# Side-chain replacements in a minibinder against a zinc/iron-chelating domain protein

The target was a zinc/iron-chelating domain-containing protein from Paracoccaceae. Its site comprised helices and adjoining loops, with a mixture of charged and nonpolar side chains.

Target sequence: MAWDQWTADCGACAALCCIHLPFDEGPDFAHDKPAGKRCRHLAGRDCKLHGQLETKGYPGCARYDCLGAGQRATALGGEAEVFAALRRLHDDHLTLAAAGQLPLPPEAEAERLGLLSHIGASEDLDAAAALAYATSPLPAEVRAFLKGLKPLLSRR

Starting binder, 65 residues: MEEKEARKIFIKIVEKLIDFHLNSENSESIAAIFYDILREVKIMVIKGDYDLEKLKSILKKAEEI

All structures and binding outcomes were computed from modelled interfaces, and none was measured. Each candidate was compared with the parent, the best design up to that point. Three-letter residue names refer to the target unless assigned to the binder.

## Alanine 32 to valine, arginine 39 to glycine

In the binder's second helix, both original residues rested against Arg63, and arginine 39 also hydrogen-bonded to its backbone. The candidate was predicted to bind about as tightly as the parent, which was retained. Valine reached Phe29 and Gly60 as well as Arg63, possibly offsetting the contacts that glycine gave up.

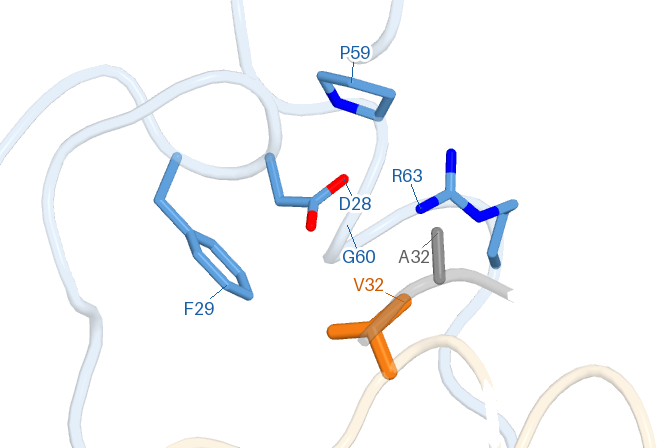
Alanine 32 to valine near Phe29, Gly60 and Arg63, with the old side chain gray, the new one orange and target residues blue. Throughout, dashed lines are the polar contacts of just the one model drawn; the text goes by what most predictions agree on, which may be fewer bonds.

## Alanine 32 to arginine, leucine 38 to glutamate

Alanine 32 touched Arg63, and leucine 38, further along the helix, lay against Leu67 and Leu94. The computed effect was strongly unfavorable. No reliable binding arrangement emerged, so any explanation is tentative, but a carboxylate between leucines and a positive charge beside Arg63 could both be costly.

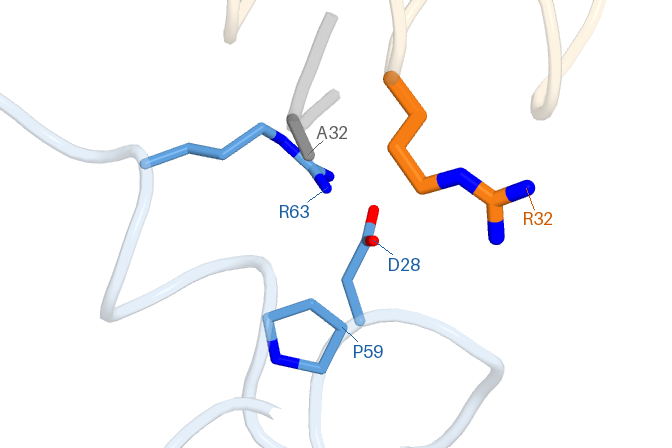
Alanine 32 to arginine near Asp28, Pro59 and Arg63.

## Isoleucine 11 to glutamate, histidine 21 to lysine

In the first helix, isoleucine 11 contacted Leu102, while histidine 21 lay against Asp91, Thr95 and Leu146 and hydrogen-bonded to Thr95. The modelled complex showed improved binding, and this candidate became the parent. Glutamate still touched Leu102. Lysine kept contact with Thr95 and Leu146 and formed salt bridges with Asp91 and Asp92. That charge pairing was a plausible source of the gain, although neither replacement was tested alone.

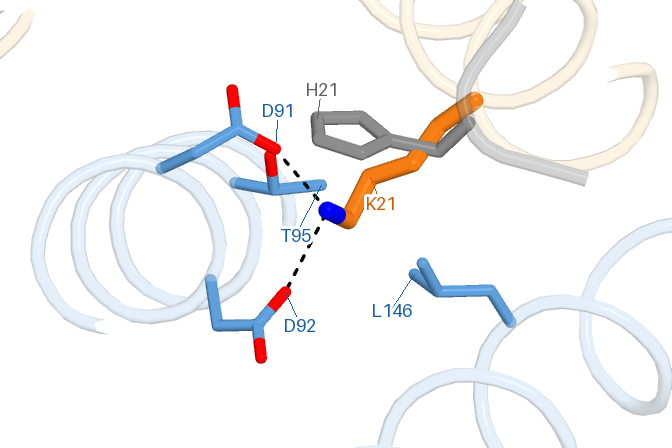
Histidine 21 to lysine near Asp91, Asp92, Thr95 and Leu146.

## Leucine 22 to tyrosine, aspartate 36 to asparagine

Leucine 22 nestled among Arg143, Leu146, Lys147 and Lys150, and aspartate 36 formed a salt bridge with Arg63. In silico, affinity declined. Tyrosine gained a hydrogen bond to Asp92, but the backbone hydrogen bonds from binder positions 21 and 22 to Arg143 disappeared. Neutral asparagine also gave up the salt bridge, so either replacement could have been responsible.

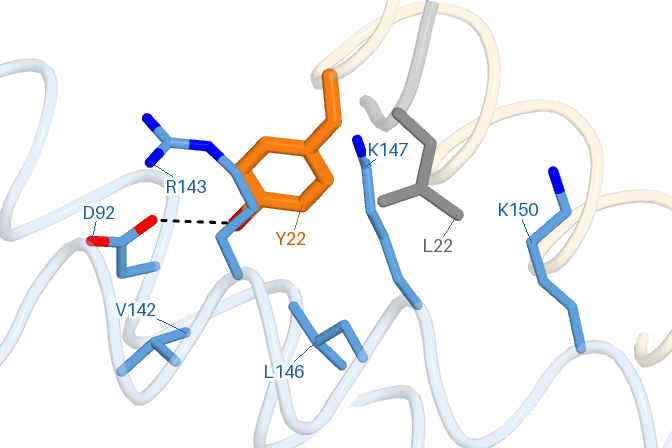
Leucine 22 to tyrosine near Asp92, Arg143, Leu146, Lys147 and Lys150.

## Glutamate 15 to aspartate, isoleucine 43 to valine

Glutamate 15 touched Leu153, and isoleucine 43 touched Trp3. Shortening both produced no appreciable shift in predicted binding, and the parent was kept. Aspartate added a salt bridge with Lys150 while valine lost steady contact with the target; these effects may have been small or may have cancelled.

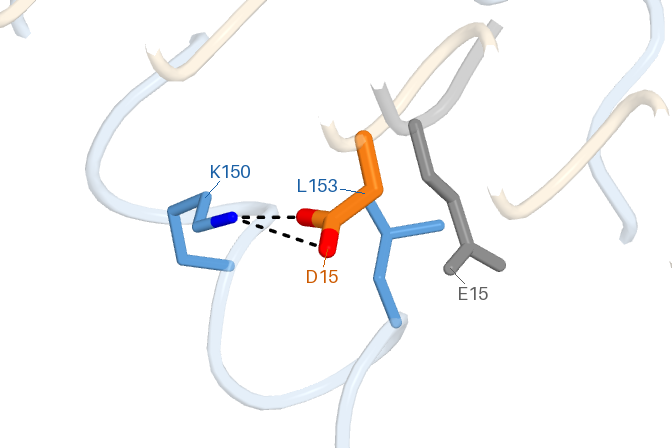
Glutamate 15 to aspartate near Lys150 and Leu153.

## Tyrosine 35 to phenylalanine, leucine 38 to phenylalanine

Tyrosine 35 lay along Arg63, Tyr64 and Asp65, and leucine 38 met Leu67 and Leu94. This candidate was expected to bind less tightly than the parent. Position 35 lost Asp65, and position 38 exchanged its leucine partners for Asp91, probably a poorer neighbor for a nonpolar ring.

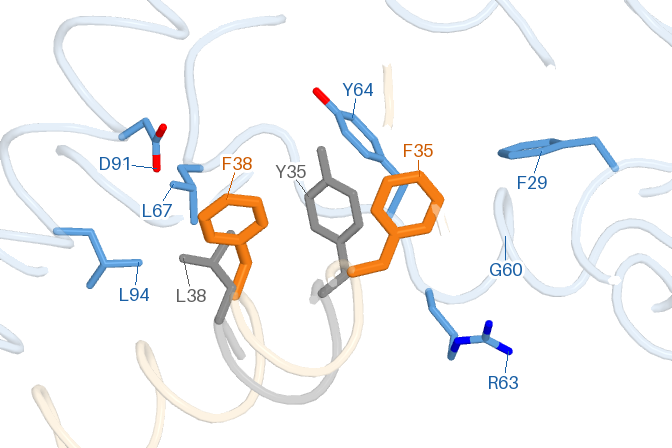
Tyrosine 35 and leucine 38 to phenylalanine near Arg63, Tyr64, Leu67, Asp91 and Leu94.

## Arginine 7 to tryptophan, leucine 17 to tryptophan

These first-helix residues only grazed Gln101 and Thr95, respectively. The pair of replacements was computed to be unfavorable. Tryptophan 7 settled against Gln101 and tryptophan 17 against Thr95 and Ala98, but binder Lys21 lost its salt bridge with Asp92, and binder Lys42 and Lys47 left Trp3. The added bulk may have disturbed the fit elsewhere.

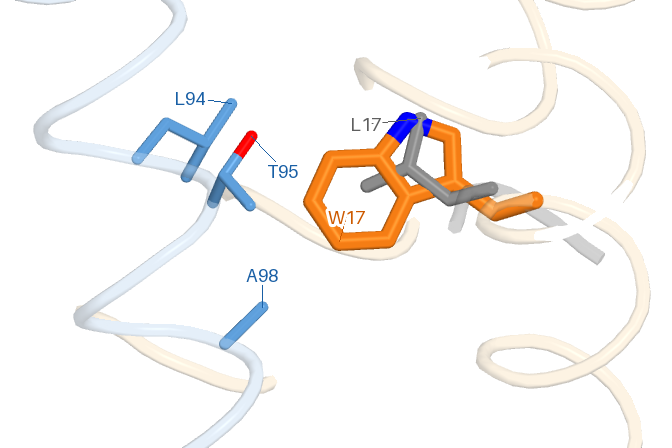
Leucine 17 to tryptophan near Leu94, Thr95 and Ala98.

## Glutamate 11 to glutamine, lysine 21 to aspartate

Glutamate 11 contacted Leu102, and lysine 21 paired with Asp91 and Asp92. The complex showed severely impaired binding in the prediction. Glutamine preserved the Leu102 contact, whereas aspartate paired with Arg88 instead, and neighboring binder Leu22 lost several contacts. Repulsion from the target's aspartates was the likely cause.

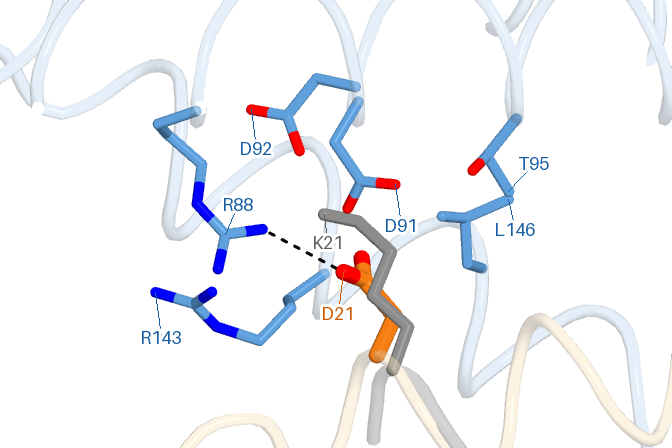
Lysine 21 to aspartate near Arg88, Asp91, Asp92 and Thr95.

## Leucine 22 to tryptophan, arginine 39 to valine

Leucine 22 sat between Arg143 and Lys150, while arginine 39 merely brushed Arg63 in this parent. Computed affinity fell far below the parent's. Valine touched Asp65. Tryptophan, like tyrosine earlier, lost Lys150, and the backbone hydrogen bonds to Arg143 again vanished, suggesting that large rings fitted this spot poorly.

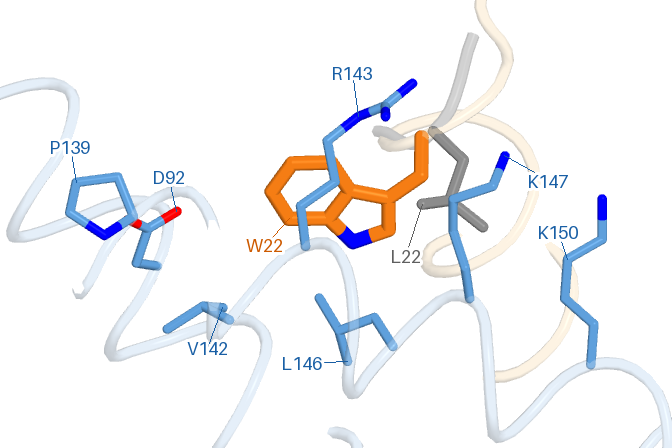
Leucine 22 to tryptophan near Arg143, Leu146, Lys147 and Lys150.

## Lysine 21 to asparagine, alanine 32 to arginine

Lysine 21 bridged Asp91 and Asp92, and alanine 32 rested on Arg63. Introducing these replacements brought a decline in predicted binding. Asparagine hydrogen-bonded to Asp92 and Thr95, probably a weaker substitute for charge pairing, and arginine found no stable partner.

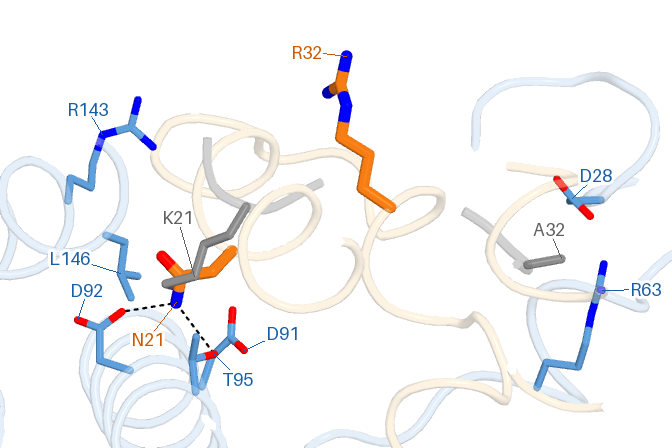
Lysine 21 to asparagine and alanine 32 to arginine near Arg63, Asp91, Asp92 and Thr95.

## Glutamate 11 to methionine, valine 45 to proline

Glutamate 11 touched Leu102, and valine 45, in the second helix, contacted Leu94, Ala97 and Ala98. The candidate was predicted to bind far less tightly. It could not be placed reliably on the target, leaving no contacts to interpret. Proline lacks the amide hydrogen needed within a helix and may have distorted this one.

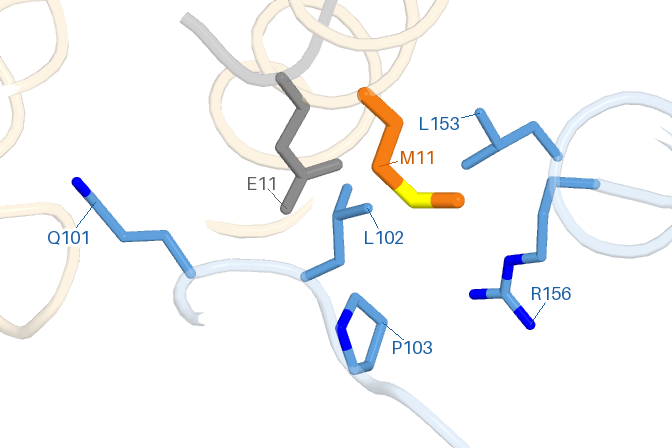
Glutamate 11 to methionine near Gln101, Leu102 and Pro103.

## Glutamate 28 to threonine, aspartate 36 to glutamate

Glutamate 28, early in the second helix, had no persistent partner, and aspartate 36 paired with Arg63. The modelled effect was favorable, making this candidate the parent. The binder shifted on the target: threonine lay against Leu21 and Phe29 and hydrogen-bonded to the Pro22 backbone, while binder Ser29 hydrogen-bonded to Asp28. The longer glutamate kept the Arg63 salt bridge and added packing. Together, the replacements apparently allowed a closer fit against the target's loops.

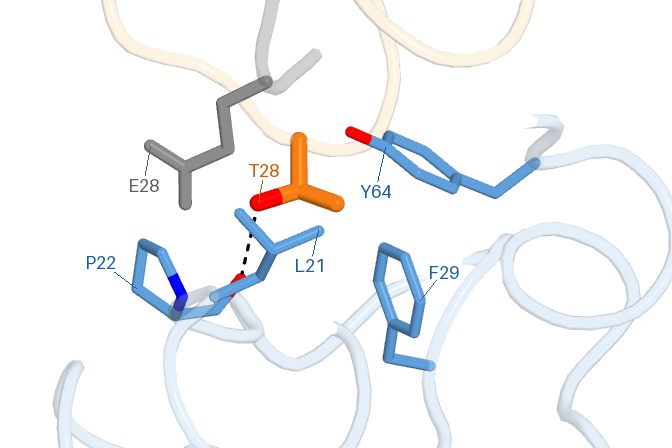
Glutamate 28 to threonine near Leu21, Pro22, Phe29 and Tyr64, with the old binder superimposed on the new pose.

## Lysine 21 to glutamate, alanine 31 to proline

Lysine 21 still paired with Asp91 and Asp92, and alanine 31 skimmed Tyr64. The modelled complex showed impaired binding. Glutamate placed a like charge near Asp91, proline only grazed Asp28, and the binder shifted, losing its Thr28 contacts. Both repulsion and helix distortion may have contributed.

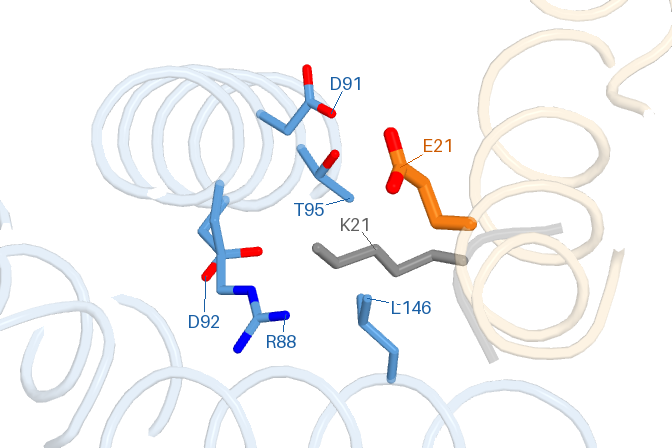
Lysine 21 to glutamate near Arg88, Asp91, Asp92 and Thr95.

## Valine 14 to glutamine, isoleucine 43 to methionine

Valine 14 contacted Leu102 from the first helix, while isoleucine 43 no longer engaged the target. In silico, affinity dropped below the parent's. Methionine remained unengaged, and glutamine kept Leu102 and added a hydrogen bond to the Ala98 backbone. The contacts did not explain the decline, although burying a polar amide could carry a cost.

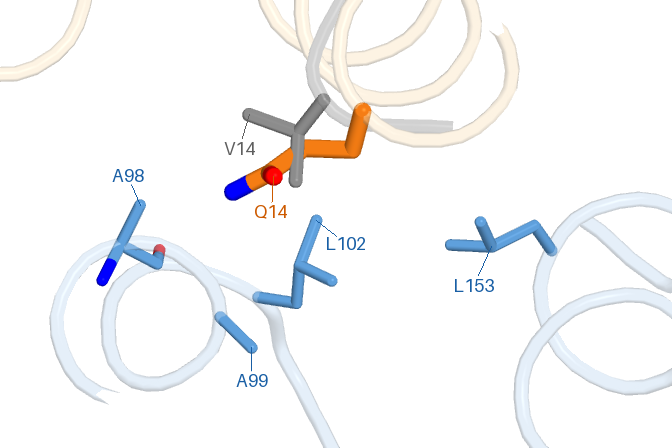
Valine 14 to glutamine near Ala98, Ala99, Leu102 and Leu153.

## Alanine 32 to leucine, tyrosine 35 to phenylalanine

Alanine 32 touched Arg63 and Tyr64. Tyrosine 35 contacted Tyr64, Asp65 and Leu67 and now hydrogen-bonded to Asp91. Introducing the pair weakened predicted binding. Leucine moved to Asp28, Phe29 and Gly60, phenylalanine retained only Tyr64, and binder Thr28 and Ser29 lost their earlier hydrogen bonds. Crowding at position 32 and removal of the hydroxyl were both plausible causes.

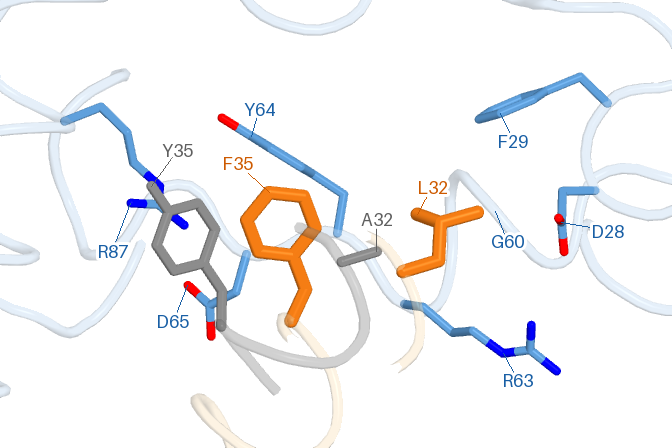
Tyrosine 35 to phenylalanine and alanine 32 to leucine near Asp28, Phe29, Arg63, Tyr64 and Asp65.

## Leucine 22 to alanine, serine 29 to glycine

Leucine 22 contacted Arg143, Leu146, Lys147 and Lys150, and serine 29 hydrogen-bonded to Asp28. This candidate was expected to bind more weakly. Alanine kept only Leu146 and Lys147, and glycine lost the hydrogen bond, so both truncations probably removed useful interactions.

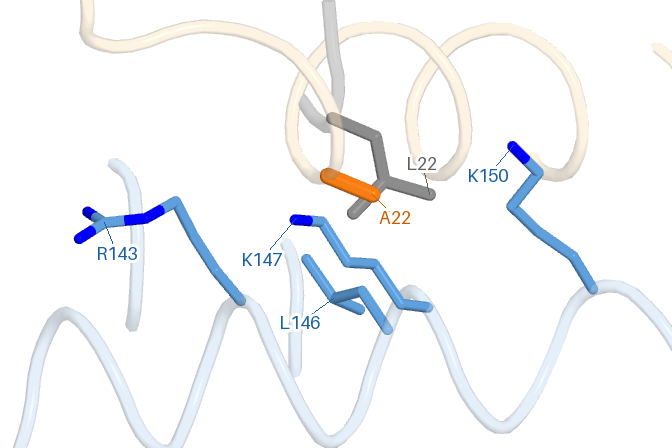
Leucine 22 to alanine near Arg143, Leu146, Lys147 and Lys150.

## Isoleucine 43 to valine, tyrosine 50 to methionine

Isoleucine 43 lacked a steady partner, and tyrosine 50, in a binder loop, lightly touched Gln101. The replacements had essentially no computed effect, and the parent stood. Neither new side chain engaged the target, consistent with peripheral positions.

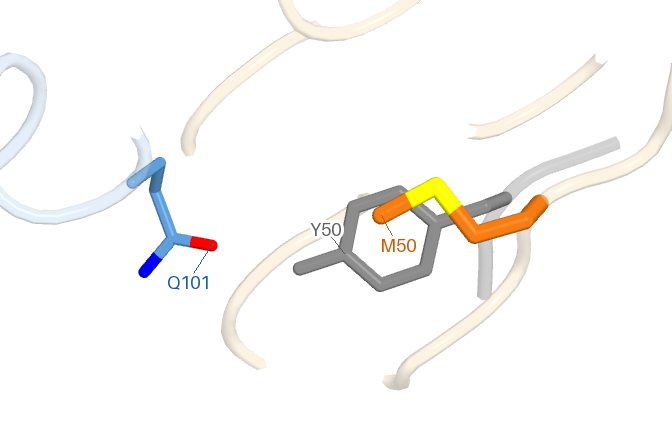
Tyrosine 50 to methionine near Gln101.

## Glutamate 15 to valine, isoleucine 46 to lysine

Glutamate 15 lay against Leu153, while isoleucine 46, late in the second helix, made no lasting contact. The complex showed improved binding in the model, and both replacements were kept. Valine offered Leu153 a nonpolar partner, binder Val14 gained Ala99 and Leu153, and lysine formed a salt bridge with Asp4. Either replacement, or both, could account for the gain.

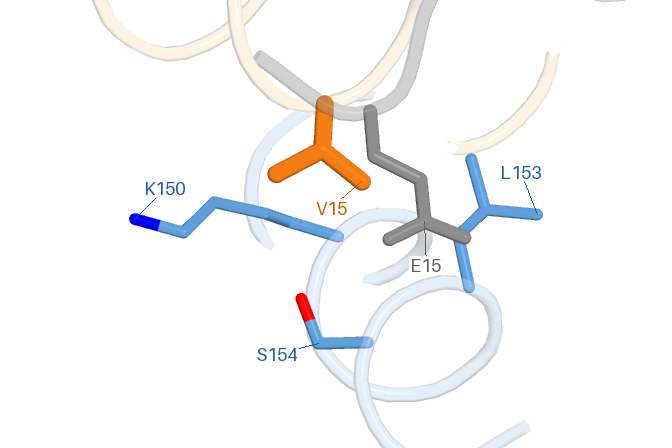
Glutamate 15 to valine near Lys150, Leu153 and Ser154.

## Final design

The last candidate was the best overall, with a confidently modelled interface and far better predicted binding than the starting design. It carried Glu11, Val15, Lys21, Thr28, Glu36 and Lys46 as its replacements.

Final binder: MEEKEARKIFEKIVVKLIDFKLNSENSTSIAAIFYEILREVKIMVKKGDYDLEKLKSILKKAEEI

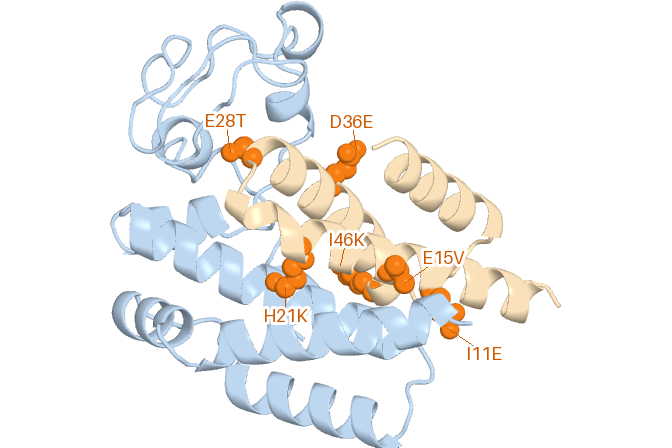
The final complex, with the target pale blue, the binder pale orange and side chains that differ from the start as orange spheres.

## What the predictions favored against this target

Because replacements came in pairs, preferences at single positions remained inferences. On the binder's first helix, the predictions favored lysine at 21 facing Asp91 and Asp92, leucine at 22 beside Arg143 and Lys147, and small nonpolar side chains at 14 and 15 against Leu102 and Leu153. Binder Asp19 paired with Lys150 in both the starting and final designs.

On the second helix, they favored threonine at 28 and serine at 29 against the target's loops, a small residue at 32, and an acid at 36 for Arg63. Tyrosine at 35 supplied a hydrogen bond to Asp91, leucine at 38 suited Leu67 and Leu94, and lysine at 46 reached Asp4. Positions 43 and 50 appeared tolerant.

Predicted binding was poorer in candidates with an acid or asparagine at 21, a large ring or alanine at 22, arginine or leucine at 32, phenylalanine at 35, a charge or ring at 38, or proline in the second helix. Added contacts were not sufficient in themselves: the predictions favored matching charges and side chains sized to preserve the neighboring interactions.